# Editing an antibody Fv against a Campylobacter DUF4102 protein

The target was a DUF4102 domain-containing protein from Campylobacter, and the sequence used may represent a single domain. Its site lay mostly on β-strands, where hydrophobic side chains sat among many lysines and arginines and a few aspartates.

Target sequence: MLTQKDIVNISPKDKKFLISDSDNLFVLVYPSGKKSFVFDCKDPKTRKLKRITLGQFPQISIKEARDKKMR

Starting Fv: VH: EVKLEESGGGLVQPGGSMKLSCAASGFTFSDYAMNWVRQSPEKGLEWVAEIDYEDGKTAIYYAESVKERFTILRDDSKSSVYLQMNSLRAEDTGIYYCSRPQDGDVPGKIEILLVWGAGTTVTVSS VL: DIQMTQSPTSLSASVGETVTITCRTSENVHNVLTWYQQKQGKSPQVLVYNAKNLMDGVPSRFSGSGSGTQYSLKINSLQPEDFGTYYCQHSVVYPFTFGGGTKLEIK

Modelled complex:
Amino acid sequence: MLTQKDIVNISPKDKKFLISDSDNLFVLVYPSGKKSFVFDCKDPKTRKLKRITLGQFPQISIKEARDKKMR
Amino acid sequence: EVKLEESGGGLVQPGGSMKLSCAASGFTFSDYAMNWVRQSPEKGLEWVAEIDYEDGKTAIYYAESVKERFTILRDDSKSSVYLQMNSLRAEDTGIYYCSRPQDGDVPGKIEILLVWGAGTTVTVSS
Amino acid sequence: DIQMTQSPTSLSASVGETVTITCRTSENVHNVLTWYQQKQGKSPQVLVYNAKNLMDGVPSRFSGSGSGTQYSLKINSLQPEDFGTYYCQHSVVYPFTFGGGTKLEIK
Repeated sequence: MLTQKDIVNISPKDKKFLISDSDNLFVLVYPSGKKSFVFDCKDPKTRKLKRITLGQFPQISIKEARDKKMR
Repeated sequence: EVKLEESGGGLVQPGGSMKLSCAASGFTFSDYAMNWVRQSPEKGLEWVAEIDYEDGKTAIYYAESVKERFTILRDDSKSSVYLQMNSLRAEDTGIYYCSRPQDGDVPGKIEILLVWGAGTTVTVSS
Repeated sequence: DIQMTQSPTSLSASVGETVTITCRTSENVHNVLTWYQQKQGKSPQVLVYNAKNLMDGVPSRFSGSGSGTQYSLKINSLQPEDFGTYYCQHSVVYPFTFGGGTKLEIK
């Protein structure tokens, strides 16, 4: 599981990439240095697999992102 | 029903060109990245290219083995993705699949290749 | 590019046995790893996404596990319909790469 310090210290690369925190929760790191929390889940009605944005670091913390995925 | 149908494969000589098409139905085509993946007995499955939208602009990625020889294109009005293949080599022989990722609200994300077509066969032989 | 090394390359097992297929990666793929099943003459189908999550309709005898650079697909109580080829794939960064495949034959 990631800390806030771990996320601050992630350096961007030429291409976007994912880093995991916990089950189905990732930090998506863009070449610009932008970091978004994304979550893979199944739509409760359709059951289709989705990847959704929970928010951006540092506007929300990793703890807030974990709280949002539980909802 | 979500469907992907590839076409345009066949026999071609080394150094030749070929254009593959993939017709999509059952979903809002413009909301999704589209991918080409190929398969051969020698190499198995190999990701080839992706075309998506990032920040309202087309974003394209290629495997190094096909870069500068292949061009991925899309036409949202026809719900179709294409692969223009030039300077073909024997190692490009295989079954070419188009593939669509999972749903989501994150355009330009890295994807799980969830929906696949049946494939179209390309044979590069003298 | 992240190299995906699958083992074994082929496997023969009897109905009712438990088998394990492994996927070793040259770099951490952060559980962004997909297991596909491909039956003869058909396109690949997703069994497991993000290392351990079963797609709907996949029998519970399949399970995925692992983290970092080592991942496994386990099939308990092997059935005749499990015959086919299995691939791992990462999609943590471009290019997406696949393992070499594991051909599973039922004795």

All structures and binding outcomes here were computed predictions, and none was measured in an assay. Residues were numbered sequentially along each chain, not by an antibody scheme. Each variant was made from, and compared with, the best design so far, called the reference.

## Light-chain Y49D/N50D/Y94L

A quick pass on light-chain Y49D/N50D/Y94L predicted much weaker binding. In the reference light chain, framework Tyr49 lay against target Lys42 and Leu49, and CDR-L3 Tyr94 against target Lys16. CDR-L2 Asn50 hydrogen-bonded to target Asn24 and Asp40 and touched target Phe26.

The variant could not be placed reliably. New negative charge near target Asp40 was a plausible cause, though two aromatic rings were also removed.

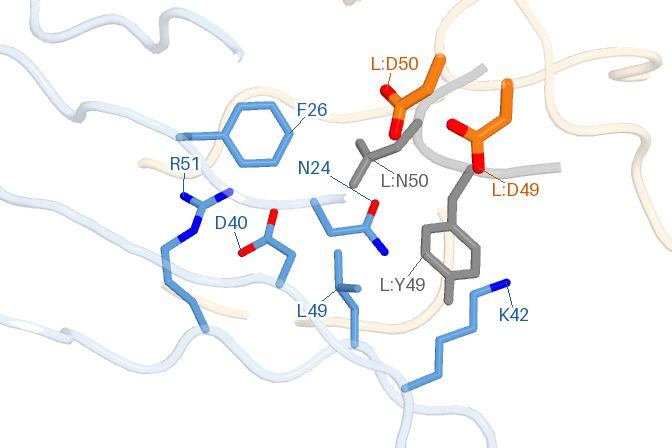
Light-chain Y49D/N50D near target Asn24, Phe26, Asp40, Lys42 and Leu49, with old side chains gray, new ones orange and target residues blue. Each close-up shows one of several predicted models, with close polar atoms joined by dashes; a bond that most other predictions lack is treated as absent in the text.

## Heavy-chain P101A

The comment on heavy-chain P101A was that it seemed not to matter for predicted binding. Neither proline nor alanine at this CDR-H3 position kept a steady hold on the target. Heavy-chain Lys109 gained a backbone hydrogen bond to target Arg51 without evident benefit, and the edit was dropped.

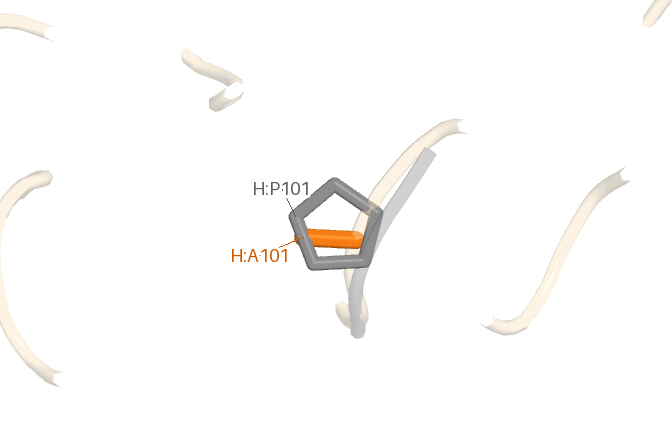
Heavy-chain P101A, with no target residue near enough to draw.

## Heavy-chain D103A/G104E with light-chain M55Y

What heavy-chain D103A/G104E with light-chain M55Y produced was essentially unaltered modelled binding. In CDR-H3, Asp103 had touched target Lys48 and Lys50 and paired its backbone with target Leu49 and Arg51. Alanine lost those contacts.

Heavy-chain Glu104 reached target Lys50 but came near the like charge of target Asp43, while light-chain Tyr55 settled against target Leu49. Gains and losses may have cancelled, and the reference stayed.

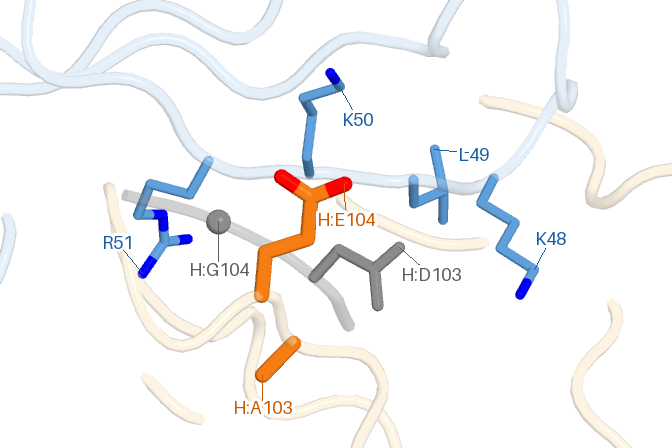
Heavy-chain D103A/G104E beside target Lys48, Leu49, Lys50 and Arg51.

## Light-chain N50S

In silico, the light-chain N50S variant's affinity declined sharply relative to the reference. No dependable complex emerged. Serine is polar but shorter than asparagine, and probably could not replace an amide that linked target Asn24 and Asp40 while resting on target Phe26. The asparagine was retained.

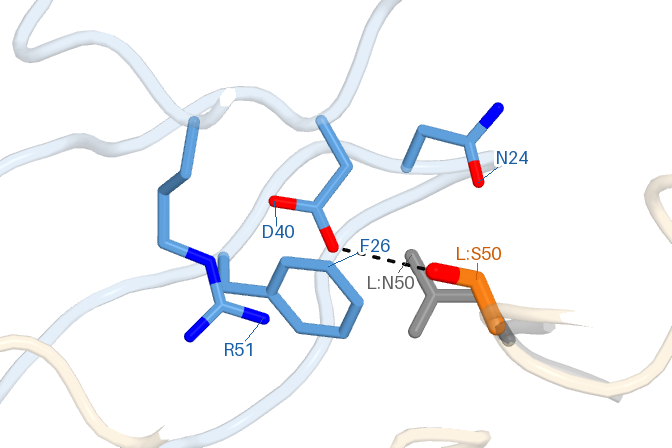
Light-chain N50S with target Asn24, Phe26, Asp40 and Arg51.

## Heavy-chain D105W/I110M

Heavy-chain D105W/I110M was entered as strongly unfavorable for predicted binding. In the reference CDR-H3, Asp105 paired backbones with target Arg51, touched target Ile52 and hydrogen-bonded to the backbone of target Thr53. Heavy-chain Ile110 covered target Lys16, Phe17 and Leu18.

The variant had no trustworthy placement and was discarded. Tryptophan may have crowded the paired backbones, but its effect could not be separated from that of methionine.

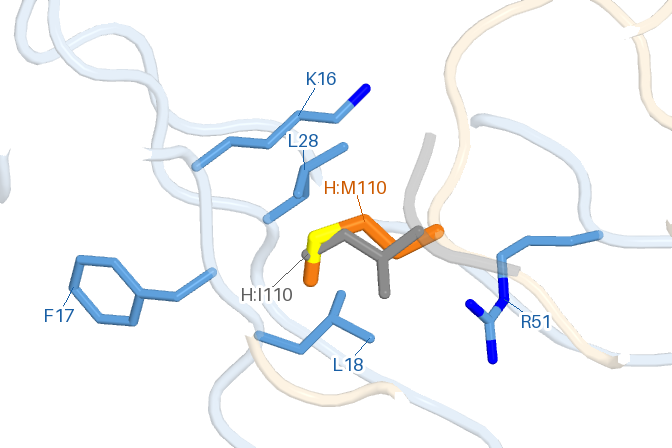
Heavy-chain I110M with target Lys16, Phe17, Leu18, Leu28 and Arg51.

## Heavy-chain I110Y

The heavy-chain I110Y variant's affinity was predicted to sink below that of the reference. Tyrosine leaned on target Arg51, giving up isoleucine's contacts with target Lys16, Phe17 and Leu18 and its backbone hydrogen bond to that arginine. The ring was probably too large for the space, and isoleucine stayed.

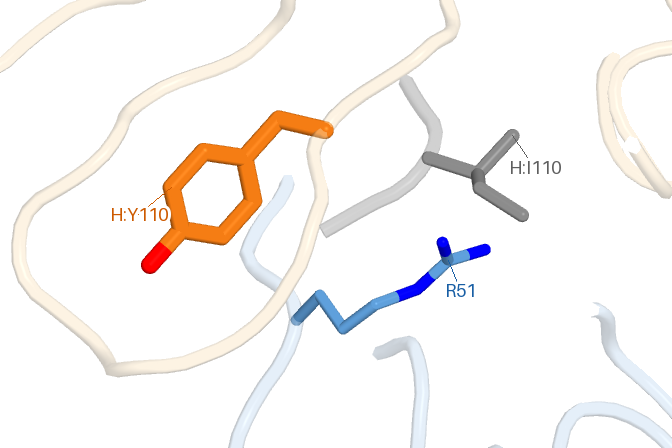
Heavy-chain I110Y beside target Arg51, with the old binder laid onto the new pose.

## Heavy-chain G104S/D105S with light-chain D56T

A first look at heavy-chain G104S/D105S with light-chain D56T showed badly weakened computed binding. CDR-L2 Asp56 had formed salt bridges with target Lys42 and Arg47, which neutral threonine cannot do. Heavy-chain Gly104 had only grazed target Arg51, while heavy-chain Asp105 had followed the target strand from Arg51 to Thr53.

No convincing bound arrangement was found, and the edits were dropped. Removing two carboxylates opposite a basic surface may have contributed, as may losing glycine's flexibility.

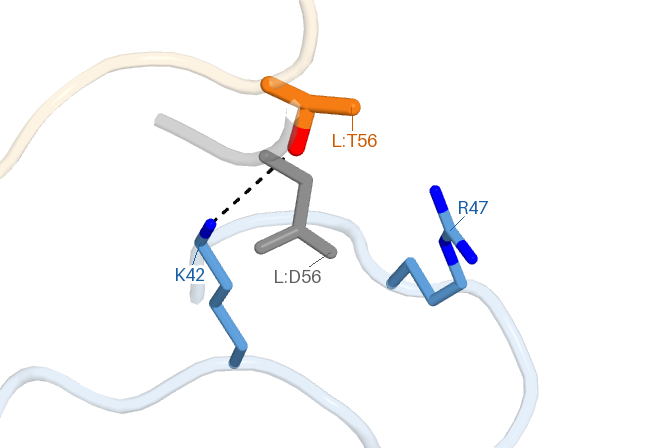
Light-chain D56T with target Lys42 and Arg47.

## Light-chain Y49F/N50Q

The note on light-chain Y49F/N50Q was that it seemed to hurt predicted binding severely. Both edits were conservative, removing a hydroxyl and lengthening an amide side chain, yet the Fv's position became uncertain. Together with light-chain N50S, this suggested that target Asn24 and Asp40 required asparagine's exact reach, although the lost hydroxyl could also have mattered. The reference stood.

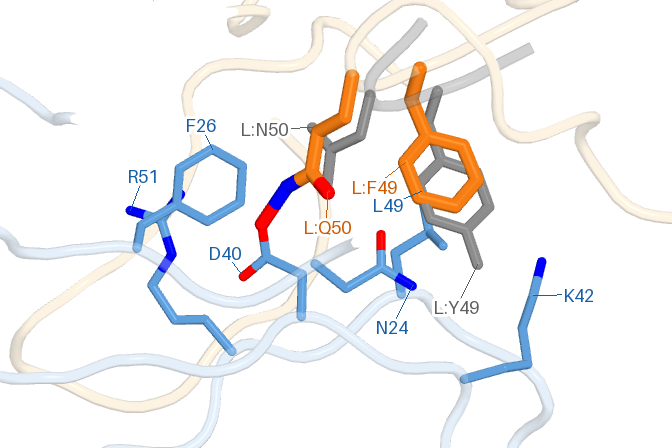
Light-chain Y49F/N50Q among target Asn24, Phe26, Asp40, Lys42 and Leu49.

## Heavy-chain I110L with light-chain V93E

What heavy-chain I110L with light-chain V93E produced was tighter predicted binding. Leucine kept isoleucine's contacts and also reached target Leu28. In CDR-L3, Glu93 still lay against target Phe17 and added a salt bridge to target Lys13.

Moving the branch point may have improved the hydrophobic fit, while glutamate offered both a carbon stem for packing and a complementary charge. Neither edit was tested alone, and both entered the new reference.

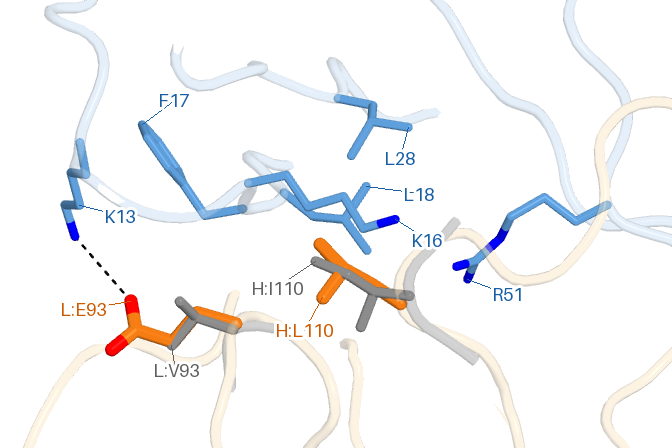
Heavy-chain I110L and light-chain V93E with target Lys13, Lys16, Phe17, Leu18 and Leu28.

## Heavy-chain D103E

In silico, the heavy-chain D103E variant's affinity was on par with the reference. Glutamate preserved the backbone pairing, touched target Lys50 and formed a salt bridge with target Lys48. Elsewhere, heavy-chain Leu110 left target Leu28 and light-chain Tyr94 left target Lys15, possibly offsetting the gain. The variant was not adopted.

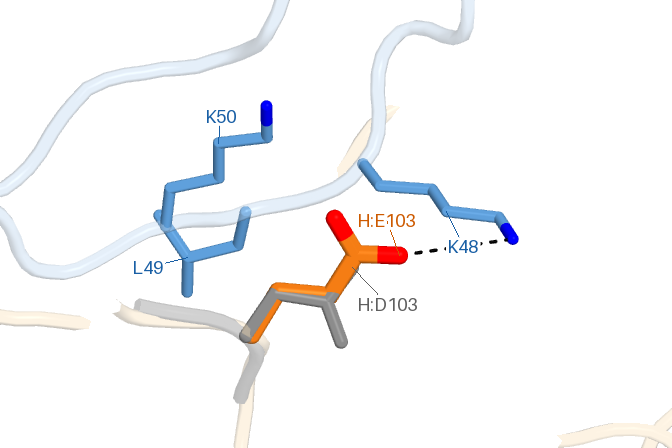
Heavy-chain D103E with target Lys48, Leu49 and Lys50.

## Heavy-chain D103E with light-chain H30E/N31V

The entry for heavy-chain D103E with light-chain H30E/N31V was favorable for modelled binding. Heavy-chain Glu103 again bridged to target Lys48. In CDR-L1, Glu30 kept histidine's contact with target Ile19 and its hydrogen bonds to target Ser20. Light-chain Val31 met target Phe26, where asparagine had made no steady contact.

Since heavy-chain D103E alone had been neutral, the gain probably depended on the light-chain edits, perhaps through added hydrophobic contact or negative charge. All three edits were carried forward.

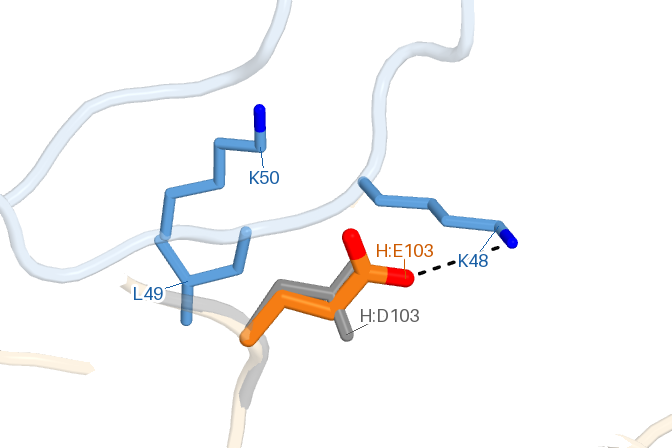
Heavy-chain D103E in this variant, beside target Lys48, Leu49 and Lys50.

## Heavy-chain Q102E/L110W with light-chain D56Y

With heavy-chain Q102E/L110W and light-chain D56Y, expected affinity sank far below the reference. Tryptophan left target Lys16, Phe17 and Leu18 for target Asp40, Leu49, Lys50 and Arg51. Heavy-chain Glu102 kept target Leu49 but lost target Lys50 and Arg51, and light-chain Tyr56 could form neither of aspartate's salt bridges.

Heavy-chain Glu103 also lost part of its backbone pairing, suggesting a displaced CDR-H3. No single edit could be blamed, and none was kept.

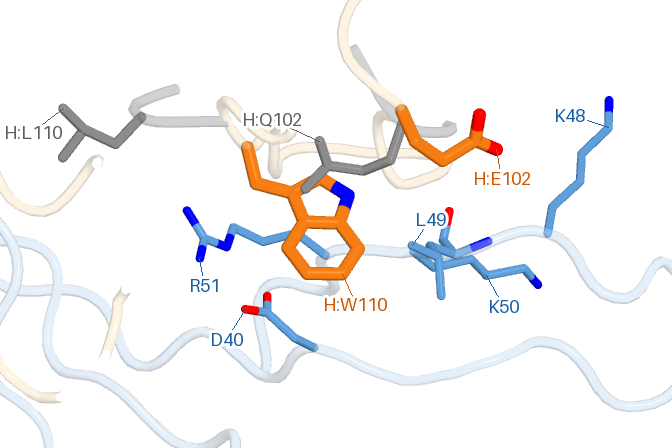
Heavy-chain Q102E/L110W near target Asp40 and Lys48 through Arg51, with the old binder laid onto the new pose.

## Light-chain Y49E

A quick pass on light-chain Y49E predicted a large loss of binding. Glutamate still touched target Leu49 but lost tyrosine's contact with target Lys42 and sat close to target Asp40. Local repulsion and loss of the ring probably outweighed any attraction to the basic surroundings. Tyrosine stayed.

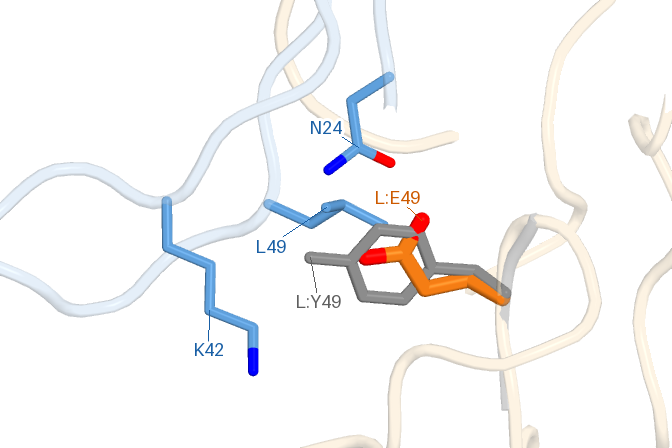
Light-chain Y49E with target Asn24, Lys42 and Leu49.

## Heavy-chain K109Q

The comment on heavy-chain K109Q was that it seemed to help computed binding. At this CDR-H3 position, glutamine retained lysine's contact with target Leu28 and backbone hydrogen bond to target Arg51, and added a hydrogen bond to target Thr53. Heavy-chain Gln102 gained one to target Asp40, although heavy-chain Glu54 lost its salt bridge with target Lys16.

Exchanging a positive charge for a neutral amide plausibly suited this basic region. The variant became the reference.

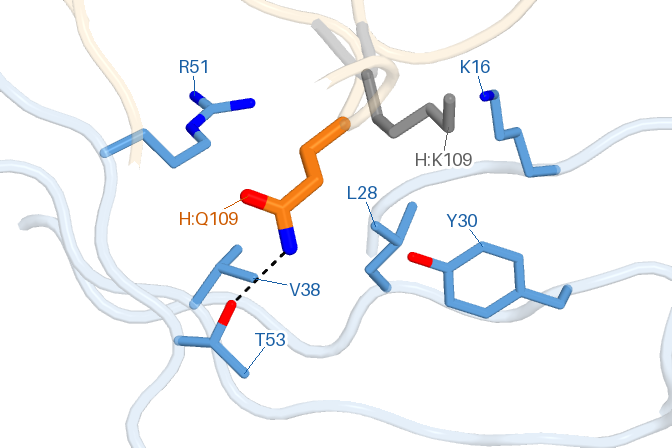
Heavy-chain K109Q with target Lys16, Leu28, Tyr30, Val38, Arg51 and Thr53.

## Heavy-chain L110D with light-chain V31S

What heavy-chain L110D with light-chain V31S produced was far weaker modelled binding. Aspartate lost leucine's contacts with target Lys16, Phe17, Leu18 and Leu28 and merely brushed target Arg51. Light-chain Ser31 made no lasting contact, but valine had only skimmed target Ser20 and Phe26 in this reference.

Putting a charge at the hydrophobic patch therefore seemed the likelier cause, though it was not isolated. Both edits were dropped.

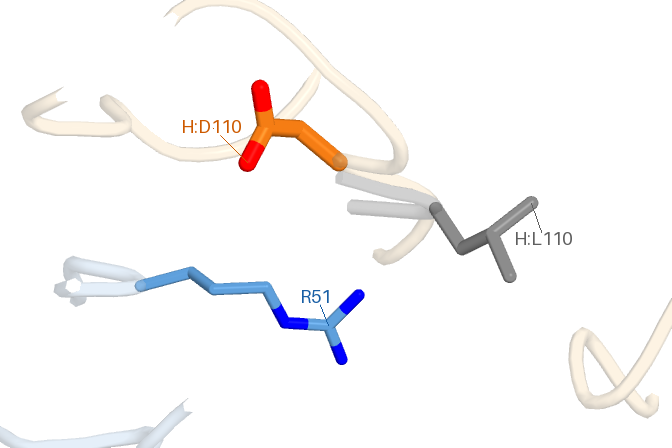
Heavy-chain L110D near target Arg51, with the old binder laid onto the new pose.

## Heavy-chain D105E/I112V with light-chain S91T

In silico, heavy-chain D105E/I112V with light-chain S91T left affinity about level with the reference. Heavy-chain Glu105 kept the hydrogen bonds to the backbones of target Arg51 and Thr53 and the contact with target Ile52, while losing other contacts with the threonine. The other two positions had scarcely reached the target, which may explain their tolerance. The reference was unchanged.

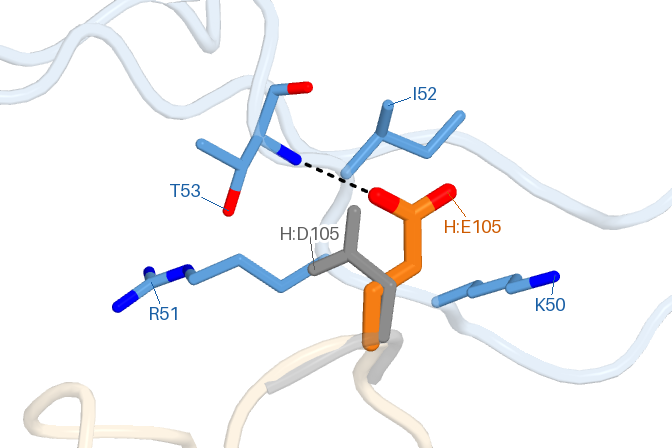
Heavy-chain D105E along target Lys50, Arg51, Ile52 and Thr53.

## Heavy-chain Q109Y with light-chain D56Y

Heavy-chain Q109Y with light-chain D56Y was entered as unfavorable for predicted binding. Heavy-chain Tyr109 still touched target Leu28 but lost the hydrogen bonds to target Arg51 and Thr53. Light-chain Tyr56 rested on target Arg47, without the salt bridges to that residue and target Lys42. Aromatic contact apparently did not replace the polar interactions, and neither edit was kept.

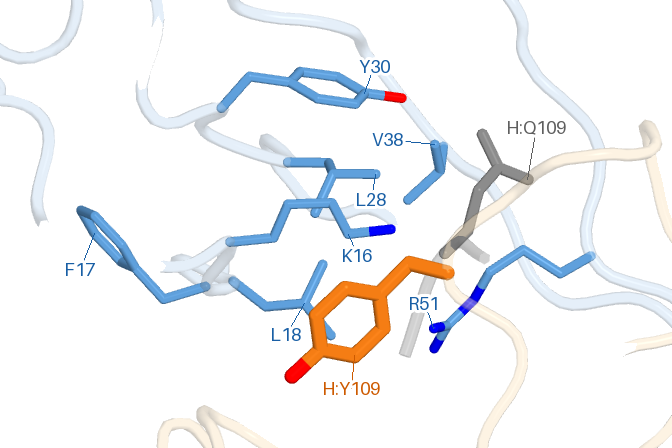
Heavy-chain Q109Y with target Lys16, Leu18, Leu28, Tyr30, Val38 and Arg51.

## The final design

The best design overall carried heavy-chain D103E/K109Q/I110L and light-chain H30E/N31V/V93E. Its predicted binding was far better than that of the starting Fv, and its interface was modelled with confidence.

Final Fv: VH: EVKLEESGGGLVQPGGSMKLSCAASGFTFSDYAMNWVRQSPEKGLEWVAEIDYEDGKTAIYYAESVKERFTILRDDSKSSVYLQMNSLRAEDTGIYYCSRPQEGDVPGQLEILLVWGAGTTVTVSS VL: DIQMTQSPTSLSASVGETVTITCRTSENVEVVLTWYQQKQGKSPQVLVYNAKNLMDGVPSRFSGSGSGTQYSLKINSLQPEDFGTYYCQHSVEYPFTFGGGTKLEIK

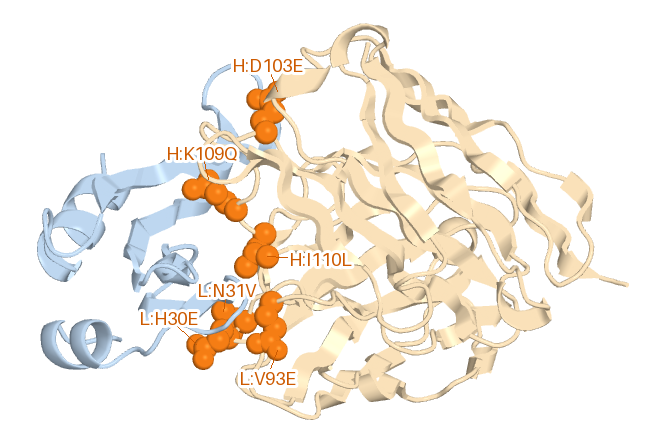
The whole final complex, with the target pale blue, the binder pale orange and side chains that differ from the start as orange spheres.

## What this target wanted from a binder

The predictions favored a CDR-H3 running along the target strand from Lys48 to Thr53, with backbone pairing at heavy-chain positions 103 and 105, where either aspartate or glutamate served. At heavy-chain 109, they preferred neutral, hydrogen-bonding glutamine to lysine. At heavy-chain 110, they favored a branched aliphatic side chain, with leucine covering target Phe17, Leu18 and Leu28 in the best design.

On the light chain, single edits gave the clearest support to Asn50, facing target Asn24 and Asp40, and Tyr49, against target Lys42 and Leu49. Evidence from combined edits favored acids at light-chain 56, opposite target Lys42 and Arg47, and light-chain 93, opposite target Lys13, along with the light-chain Glu30 and Val31 pair. Light-chain Val32 and Val92 also covered target Leu18 but were never varied.

The predictions argued against aromatic or acidic residues at heavy-chain 110, replacing light-chain Asn50 or Asp56, and placing carboxylates near target Asp40. Despite the basic surface, an added salt bridge did not guarantee better predicted binding. Negative charge fared best where it left the existing packing and hydrogen bonds intact.